# Designing a nanobody against an Acidimicrobiales protein

The target was the mycothiol-dependent maleylpyruvate isomerase metal-binding domain-containing protein from an Acidimicrobiales bacterium.

Target sequence: MAEGTTDDRAATAIAAYGEMRAALIADLAATDDDVAAATIVPACPDWTVTGTVAHLAGVCIDIVEGNLDGVGTAPWADGHVARHAPLGLAALLERWAETAPVIDSLGAAIPAAPAMQLCFDGTTHAHDVRGALDLPGDRDGAGVLVGLDFLALGLDRLVRTRDLPPLALDSPTWHHRTGESTDGGARVEASTFELFRGFGGRRSLDQLRALTWTGDPEPYLGFFDGSPLTPPTEAIEE

Starting nanobody, numbered sequentially rather than by an antibody scheme: EVQLVESGGGVVQPGGSLRLSCVASRITYKLNFVAWYRQTPGNQRDWLATILLNGVTSYADSVKGRFTVSRDNAKNTVYLQMNSLRPEDTALYYCRDILNQYWGQGTLVTVSS

All structures and outcomes described here were predicted by computation and have not been verified by measurement.

## Candidate 1: V56Q

The mutation V56Q, in the nanobody's second complementarity-determining region (CDR2), sharply decreased predicted affinity. Val56 had rested against Pro101 and Val102, two nonpolar residues in a target helix. With glutamine in its place, the nanobody could not be placed on the target with confidence.

Glutamine is longer than valine and ends in a polar amide, which is costly to bury without hydrogen-bond partners. Either its length or its polarity may have been unsuitable here. The starting sequence remained the working design.

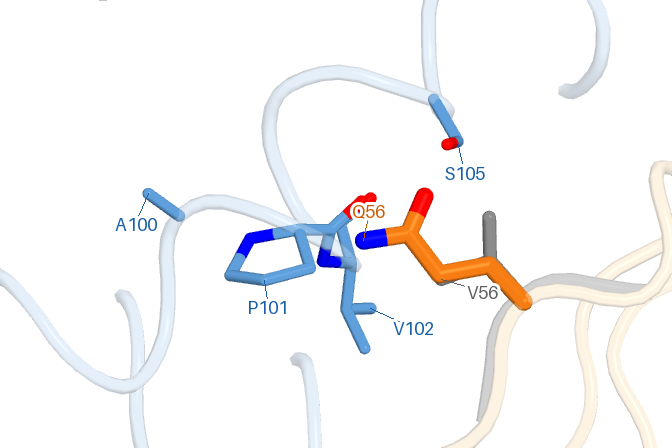
V56Q overlaid on the earlier design's pose, with the old side chain in gray, the new one in orange and target residues Ala100, Pro101, Val102 and Ser105 in blue. In every panel, a dashed line is a polar contact in that particular model; a bond that most other predictions lack is treated as absent in the text.

## Candidate 2: I98Y

Predicted affinity fell steeply with I98Y, in CDR3. Ile98 had lain against Gly66 and Leu68 in a target loop, whereas the tyrosine variant had no reliable binding geometry. Because glycine lacks a side chain, a residue touching it sits close to the backbone, and there may have been too little room for a large, rigid ring. Ile98 was retained.

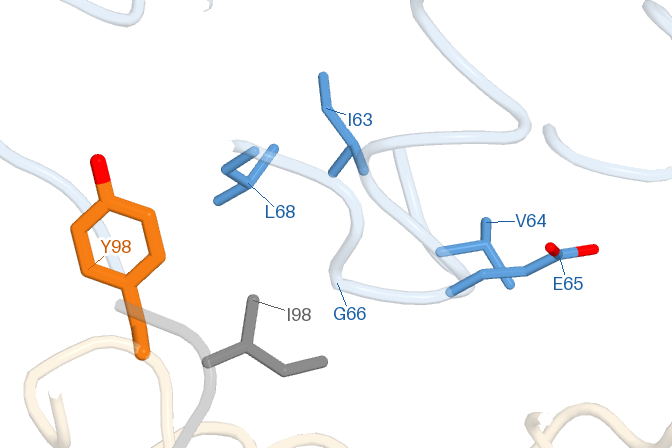
I98Y superimposed on the earlier pose, beside target residues Ile63, Val64, Glu65, Gly66 and Leu68.

## Candidate 3: V56M

A second mutation at CDR2 position 56, V56M, caused a large decrease in predicted affinity. Where valine had fitted against the target's Pro101 and Val102, methionine yielded no dependable model of the complex.

Methionine is nonpolar, so polarity alone could not account for both results at this position. Methionine and glutamine are both long and flexible, which suggested that the short, branched shape of valine mattered. The working design kept Val56.

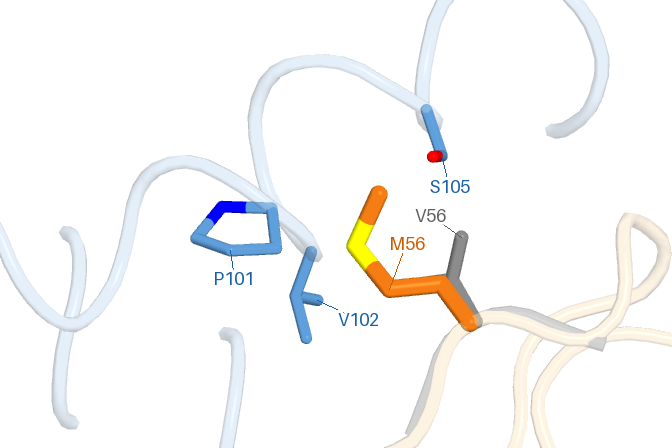
V56M laid over the earlier pose, with target residues Pro101, Val102 and Ser105.

## Candidate 4: L99F

Introducing L99F into CDR3 decreased predicted affinity. Leu99 had only grazed the target's Ala109 and Ile110, where a helix gives way to a loop. A larger hydrophobic group can sometimes close such a gap, but the phenylalanine variant's placement was too uncertain to show any new contact. The flat ring may have been harder to accommodate than leucine, and the mutation was discarded.

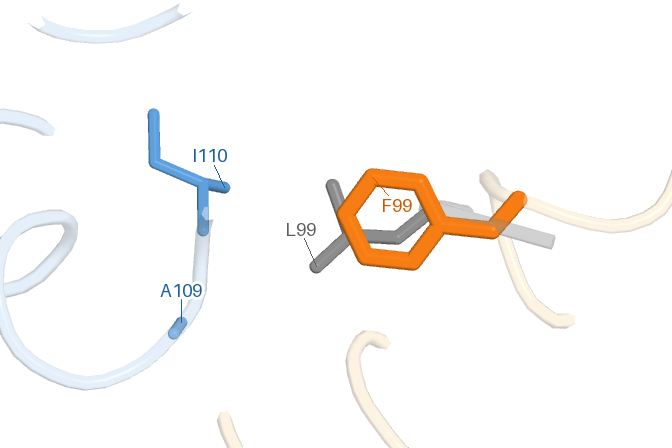
L99F shown with target residues Ala109 and Ile110.

## Candidate 5: T50D

With T50D, in CDR2, predicted affinity dropped far below that of the working design. Thr50 had formed a hydrogen bond to the backbone of target Val64, and no convincing arrangement of the two proteins emerged once it was replaced.

A threonine hydroxyl can donate a hydrogen bond to a backbone carbonyl, while a charged aspartate cannot. Aspartate would also have brought negative charge toward nonpolar Val64 and acidic Glu65 on the target. Either effect could have contributed, and Thr50 stayed.

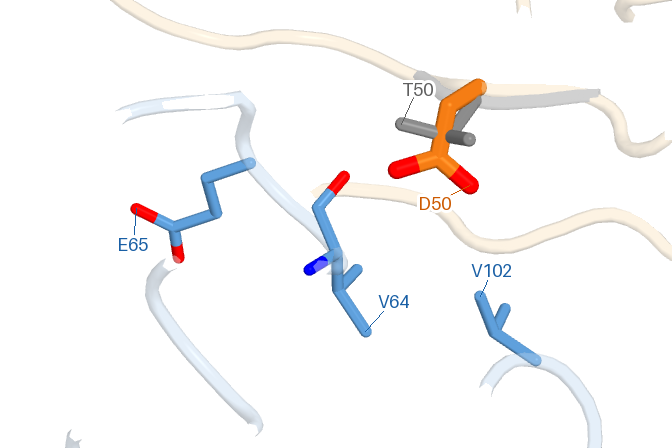
T50D placed on the earlier pose, near target residues Val64, Glu65 and Val102.

## Candidate 6: L99R

The CDR3 mutation L99R greatly decreased predicted affinity. Leucine's glancing contact with target Ala109 and Ile110 gave way to a complex that could not be modelled reliably. Those target side chains offer nothing to balance a positive charge, which may explain why arginine cost more than phenylalanine. Both replacements were also larger than leucine, so a moderately sized nonpolar residue appeared to suit the position. Leu99 was kept.

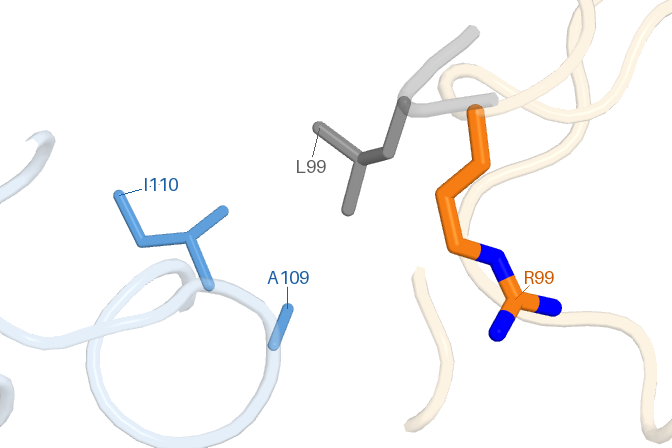
L99R overlaid on the earlier pose, alongside target residues Ala109 and Ile110.

## Candidate 7: S58P

Predicted affinity decreased when S58P was made in CDR2. Ser58 had made only marginal contact with the target's Val64 and Val102, and the proline variant had no well-defined position on the target. So light a contact did little to explain the loss. Proline restricts the backbone and removes its amide hydrogen, so it may have distorted this stretch of the nanobody. The working design was still the starting sequence.

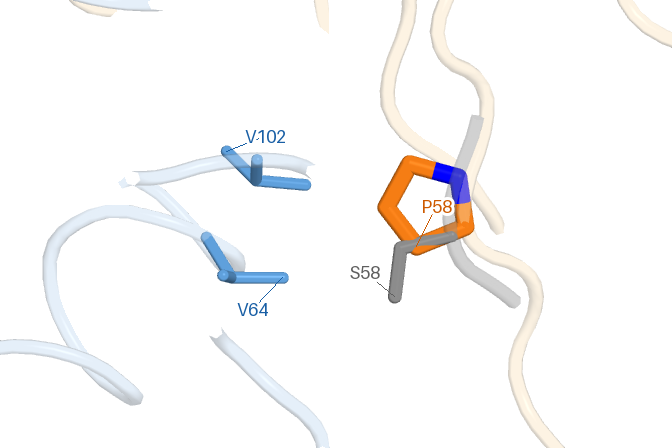
S58P with target residues Val64 and Val102.

## Candidate 8: L52M

The mutation L52M, in CDR2, increased predicted affinity. Leu52 had sat against Val102 and Ser105, about one turn apart on a target helix, and Met52 touched the same two residues.

With the partners unchanged, the gain probably came from a better fit. Methionine is similar to leucine in volume but is unbranched and more flexible, which may have let it follow the helix surface more closely. This candidate became the working design.

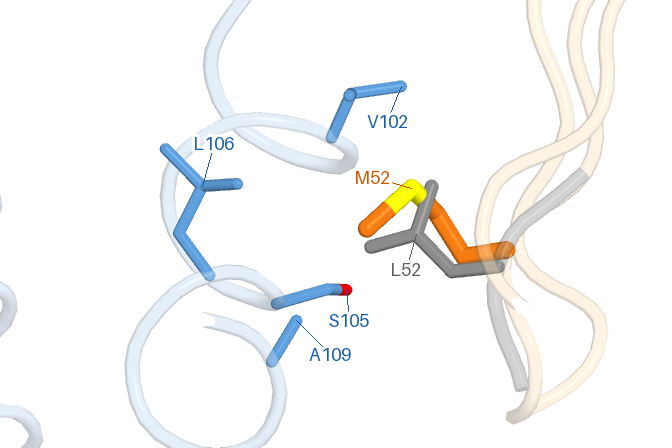
L52M beside target residues Val102, Ser105, Leu106 and Ala109.

## Candidate 9: S58A

Adding S58A to CDR2 raised predicted affinity further. Like serine before it, Ala58 only brushed the target's Val64 and Val102, so no new contact accounted for the increase. Removing a hydroxyl near two nonpolar side chains may have lowered the cost of excluding water, without the backbone constraint of proline. Ala58 was carried forward with Met52.

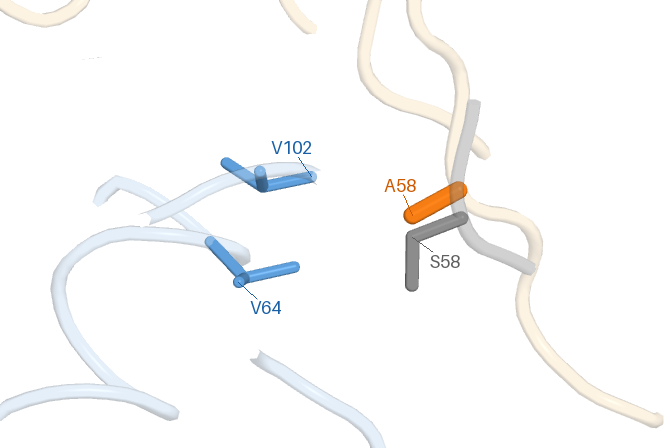
S58A shown near target residues Val64 and Val102.

## Candidate 10: N54T

A decrease in predicted affinity followed the CDR2 mutation N54T. Asn54 had made a hydrogen bond with target Ser105, whereas Thr54 scarcely reached that residue. Threonine can also form hydrogen bonds, but its polar group lies closer to the backbone, and the shorter reach probably cost the bond. The working design retained Asn54.

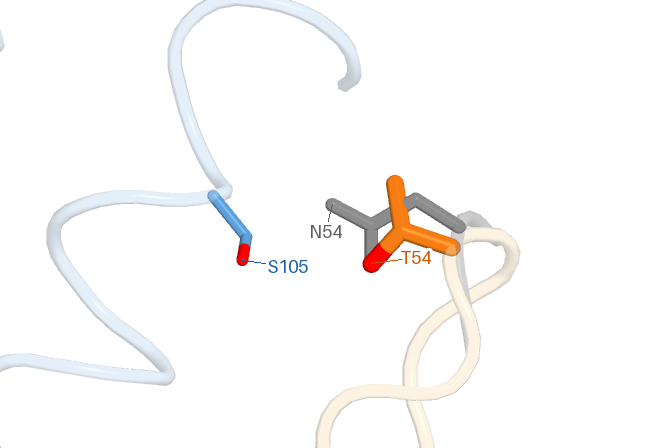
N54T with target residue Ser105.

## Candidate 11: M52V

Changing CDR2 position 52 again, with M52V, decreased predicted affinity by a wide margin. Met52 had spanned target Val102 and Ser105, but the valine variant gave no trustworthy bound structure.

Leucine, methionine and valine are all hydrophobic, so their differences pointed to shape. Valine is the shortest and branches next to the backbone, and it may have been unable to reach the helix. Met52 remained in place.

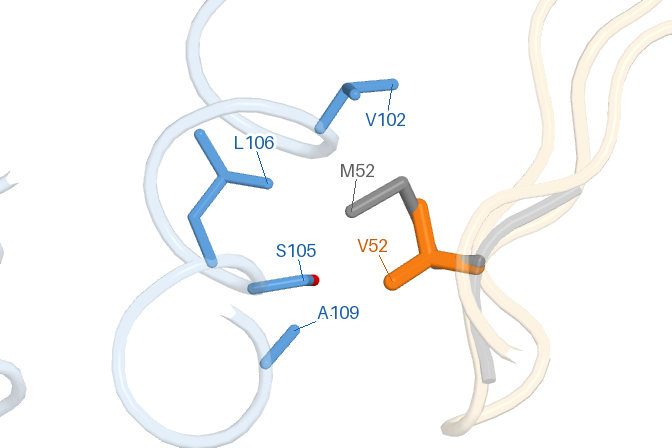
M52V alongside target residues Val102, Ser105, Leu106 and Ala109.

## Candidate 12: N32I

Predicted affinity increased with N32I, in CDR1. Asn32 had both touched target Ala109 and formed a hydrogen bond to its backbone. Ile32 kept the packing but gave up the bond. Elsewhere, the nanobody's Ile98 lost its contact with target Leu68, and its Leu99 lost contact with target Ile110.

These losses did not explain an increase. One possibility was that a nonpolar side chain matched the methyl group of Ala109 well enough to outweigh them. Ile32 joined Met52 and Ala58 in the working design.

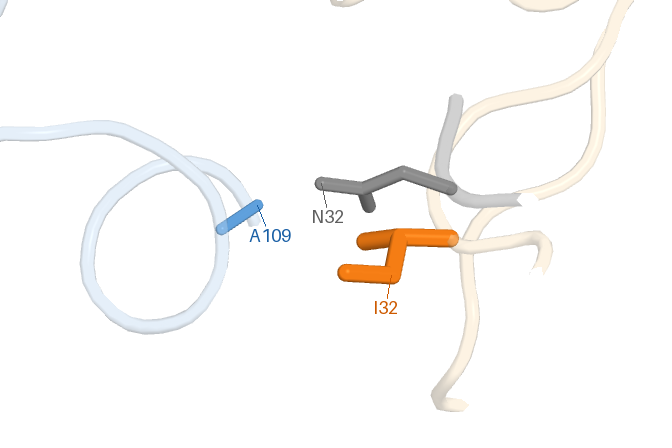
N32I next to target residue Ala109.

## Candidate 13: L53E

The CDR2 mutation L53E brought an increase in predicted affinity. Neither Leu53 nor Glu53 made persistent contact with the target, so direct interactions offered no explanation. If the side chain faced solvent, glutamate may have suited that setting better than leucine or influenced the loop's shape, but this was conjecture. Glu53 was adopted.

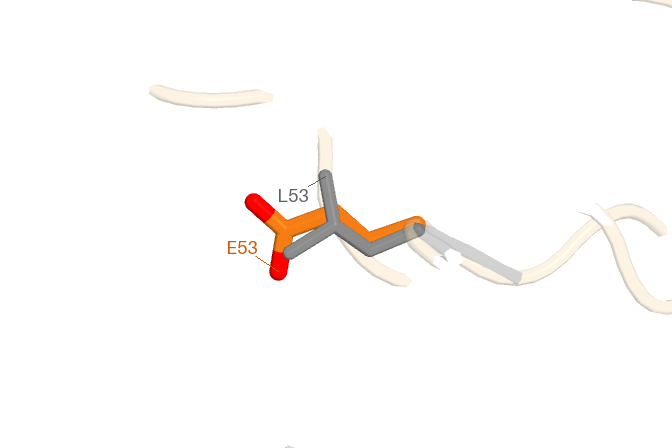
L53E in close-up, with no target residue near enough to be drawn.

## Candidate 14: A58T

Relative to the working design, A58T in CDR2 decreased predicted affinity. Ala58 had lightly touched target Val64 and Val102, while Thr58 made fuller contact with Val102. Closer packing was therefore no guarantee of a gain.

Threonine added bulk and returned a hydroxyl to this nonpolar neighborhood. Together with the serine and proline results, this suggested a preference for a small nonpolar residue with an ordinary backbone. Ala58 was kept.

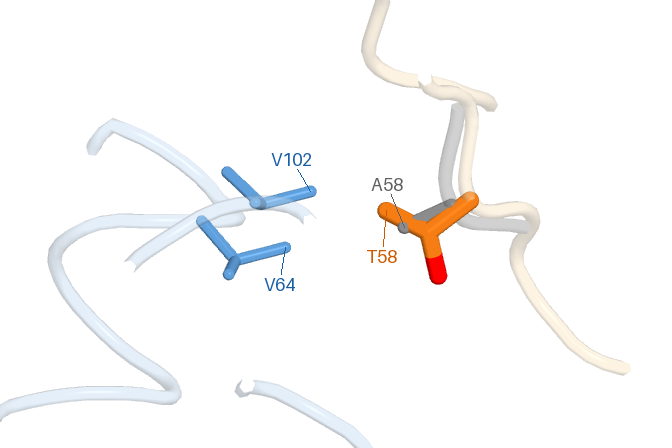
A58T beside target residues Val64 and Val102.

## The resulting design

The best design overall was candidate 13, carrying N32I+L52M+L53E+S58A. Its predicted affinity was far higher than that of the starting nanobody, and its interface was modelled with confidence.

Final sequence: EVQLVESGGGVVQPGGSLRLSCVASRITYKLIFVAWYRQTPGNQRDWLATIMENGVTAYADSVKGRFTVSRDNAKNTVYLQMNSLRPEDTALYYCRDILNQYWGQGTLVTVSS

Most of the starting contacts persisted. The nanobody's Phe33 still lay against target Ile63 and Leu106, though no longer against Val102, and its Arg96 formed a hydrogen bond to the backbone of target Gly66.

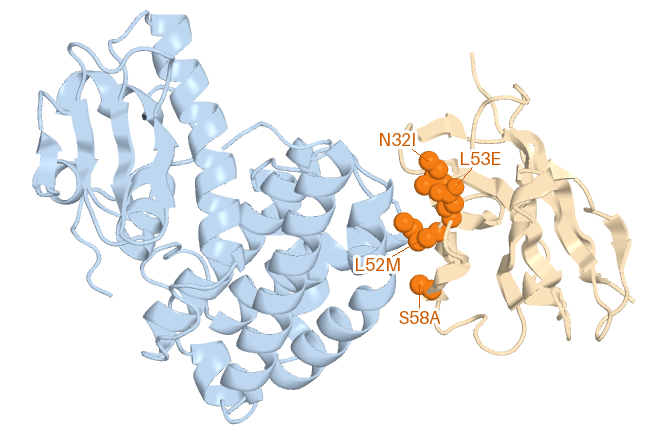
The whole final complex, with the target in pale blue, the nanobody in pale orange and the side chains that differ from the start as orange spheres.

## What this target wants from a binder

Along the target helix from Pro101 to Ala109, the predictions favored nonpolar side chains of particular shapes. These were a compact valine at binder position 56 against Pro101 and Val102, a long, flexible methionine at 52 against Val102 and Ser105, and an isoleucine at 32 against Ala109. They also favored asparagine at 54 for its hydrogen bond to Ser105, a small alanine at 58 and, for unclear reasons, glutamate at 53.

The target segment from Ile63 to Gly66 was held in the model by both packing and hydrogen bonds. The binder's Phe33 covered Ile63, framework Trp47 lay against Val64 and Glu65, and Ile98 met Gly66. Its Thr50, framework Tyr37 and Arg96 bonded to the backbone of target Val64, Glu65 and Gly66, respectively. Of these six binder positions, only 50 and 98 were varied, so the preferences of the others remained untested.

The predictions disfavored longer side chains at 56, shorter reach at 52 and 54, aspartate at 50, aromatic rings at 98 and 99, arginine at 99, and proline or a hydroxyl group at 58. Overall, they favored matching side-chain size closely to the target's nonpolar surface while preserving the hydrogen bonds made by the binder's Thr50 and Asn54.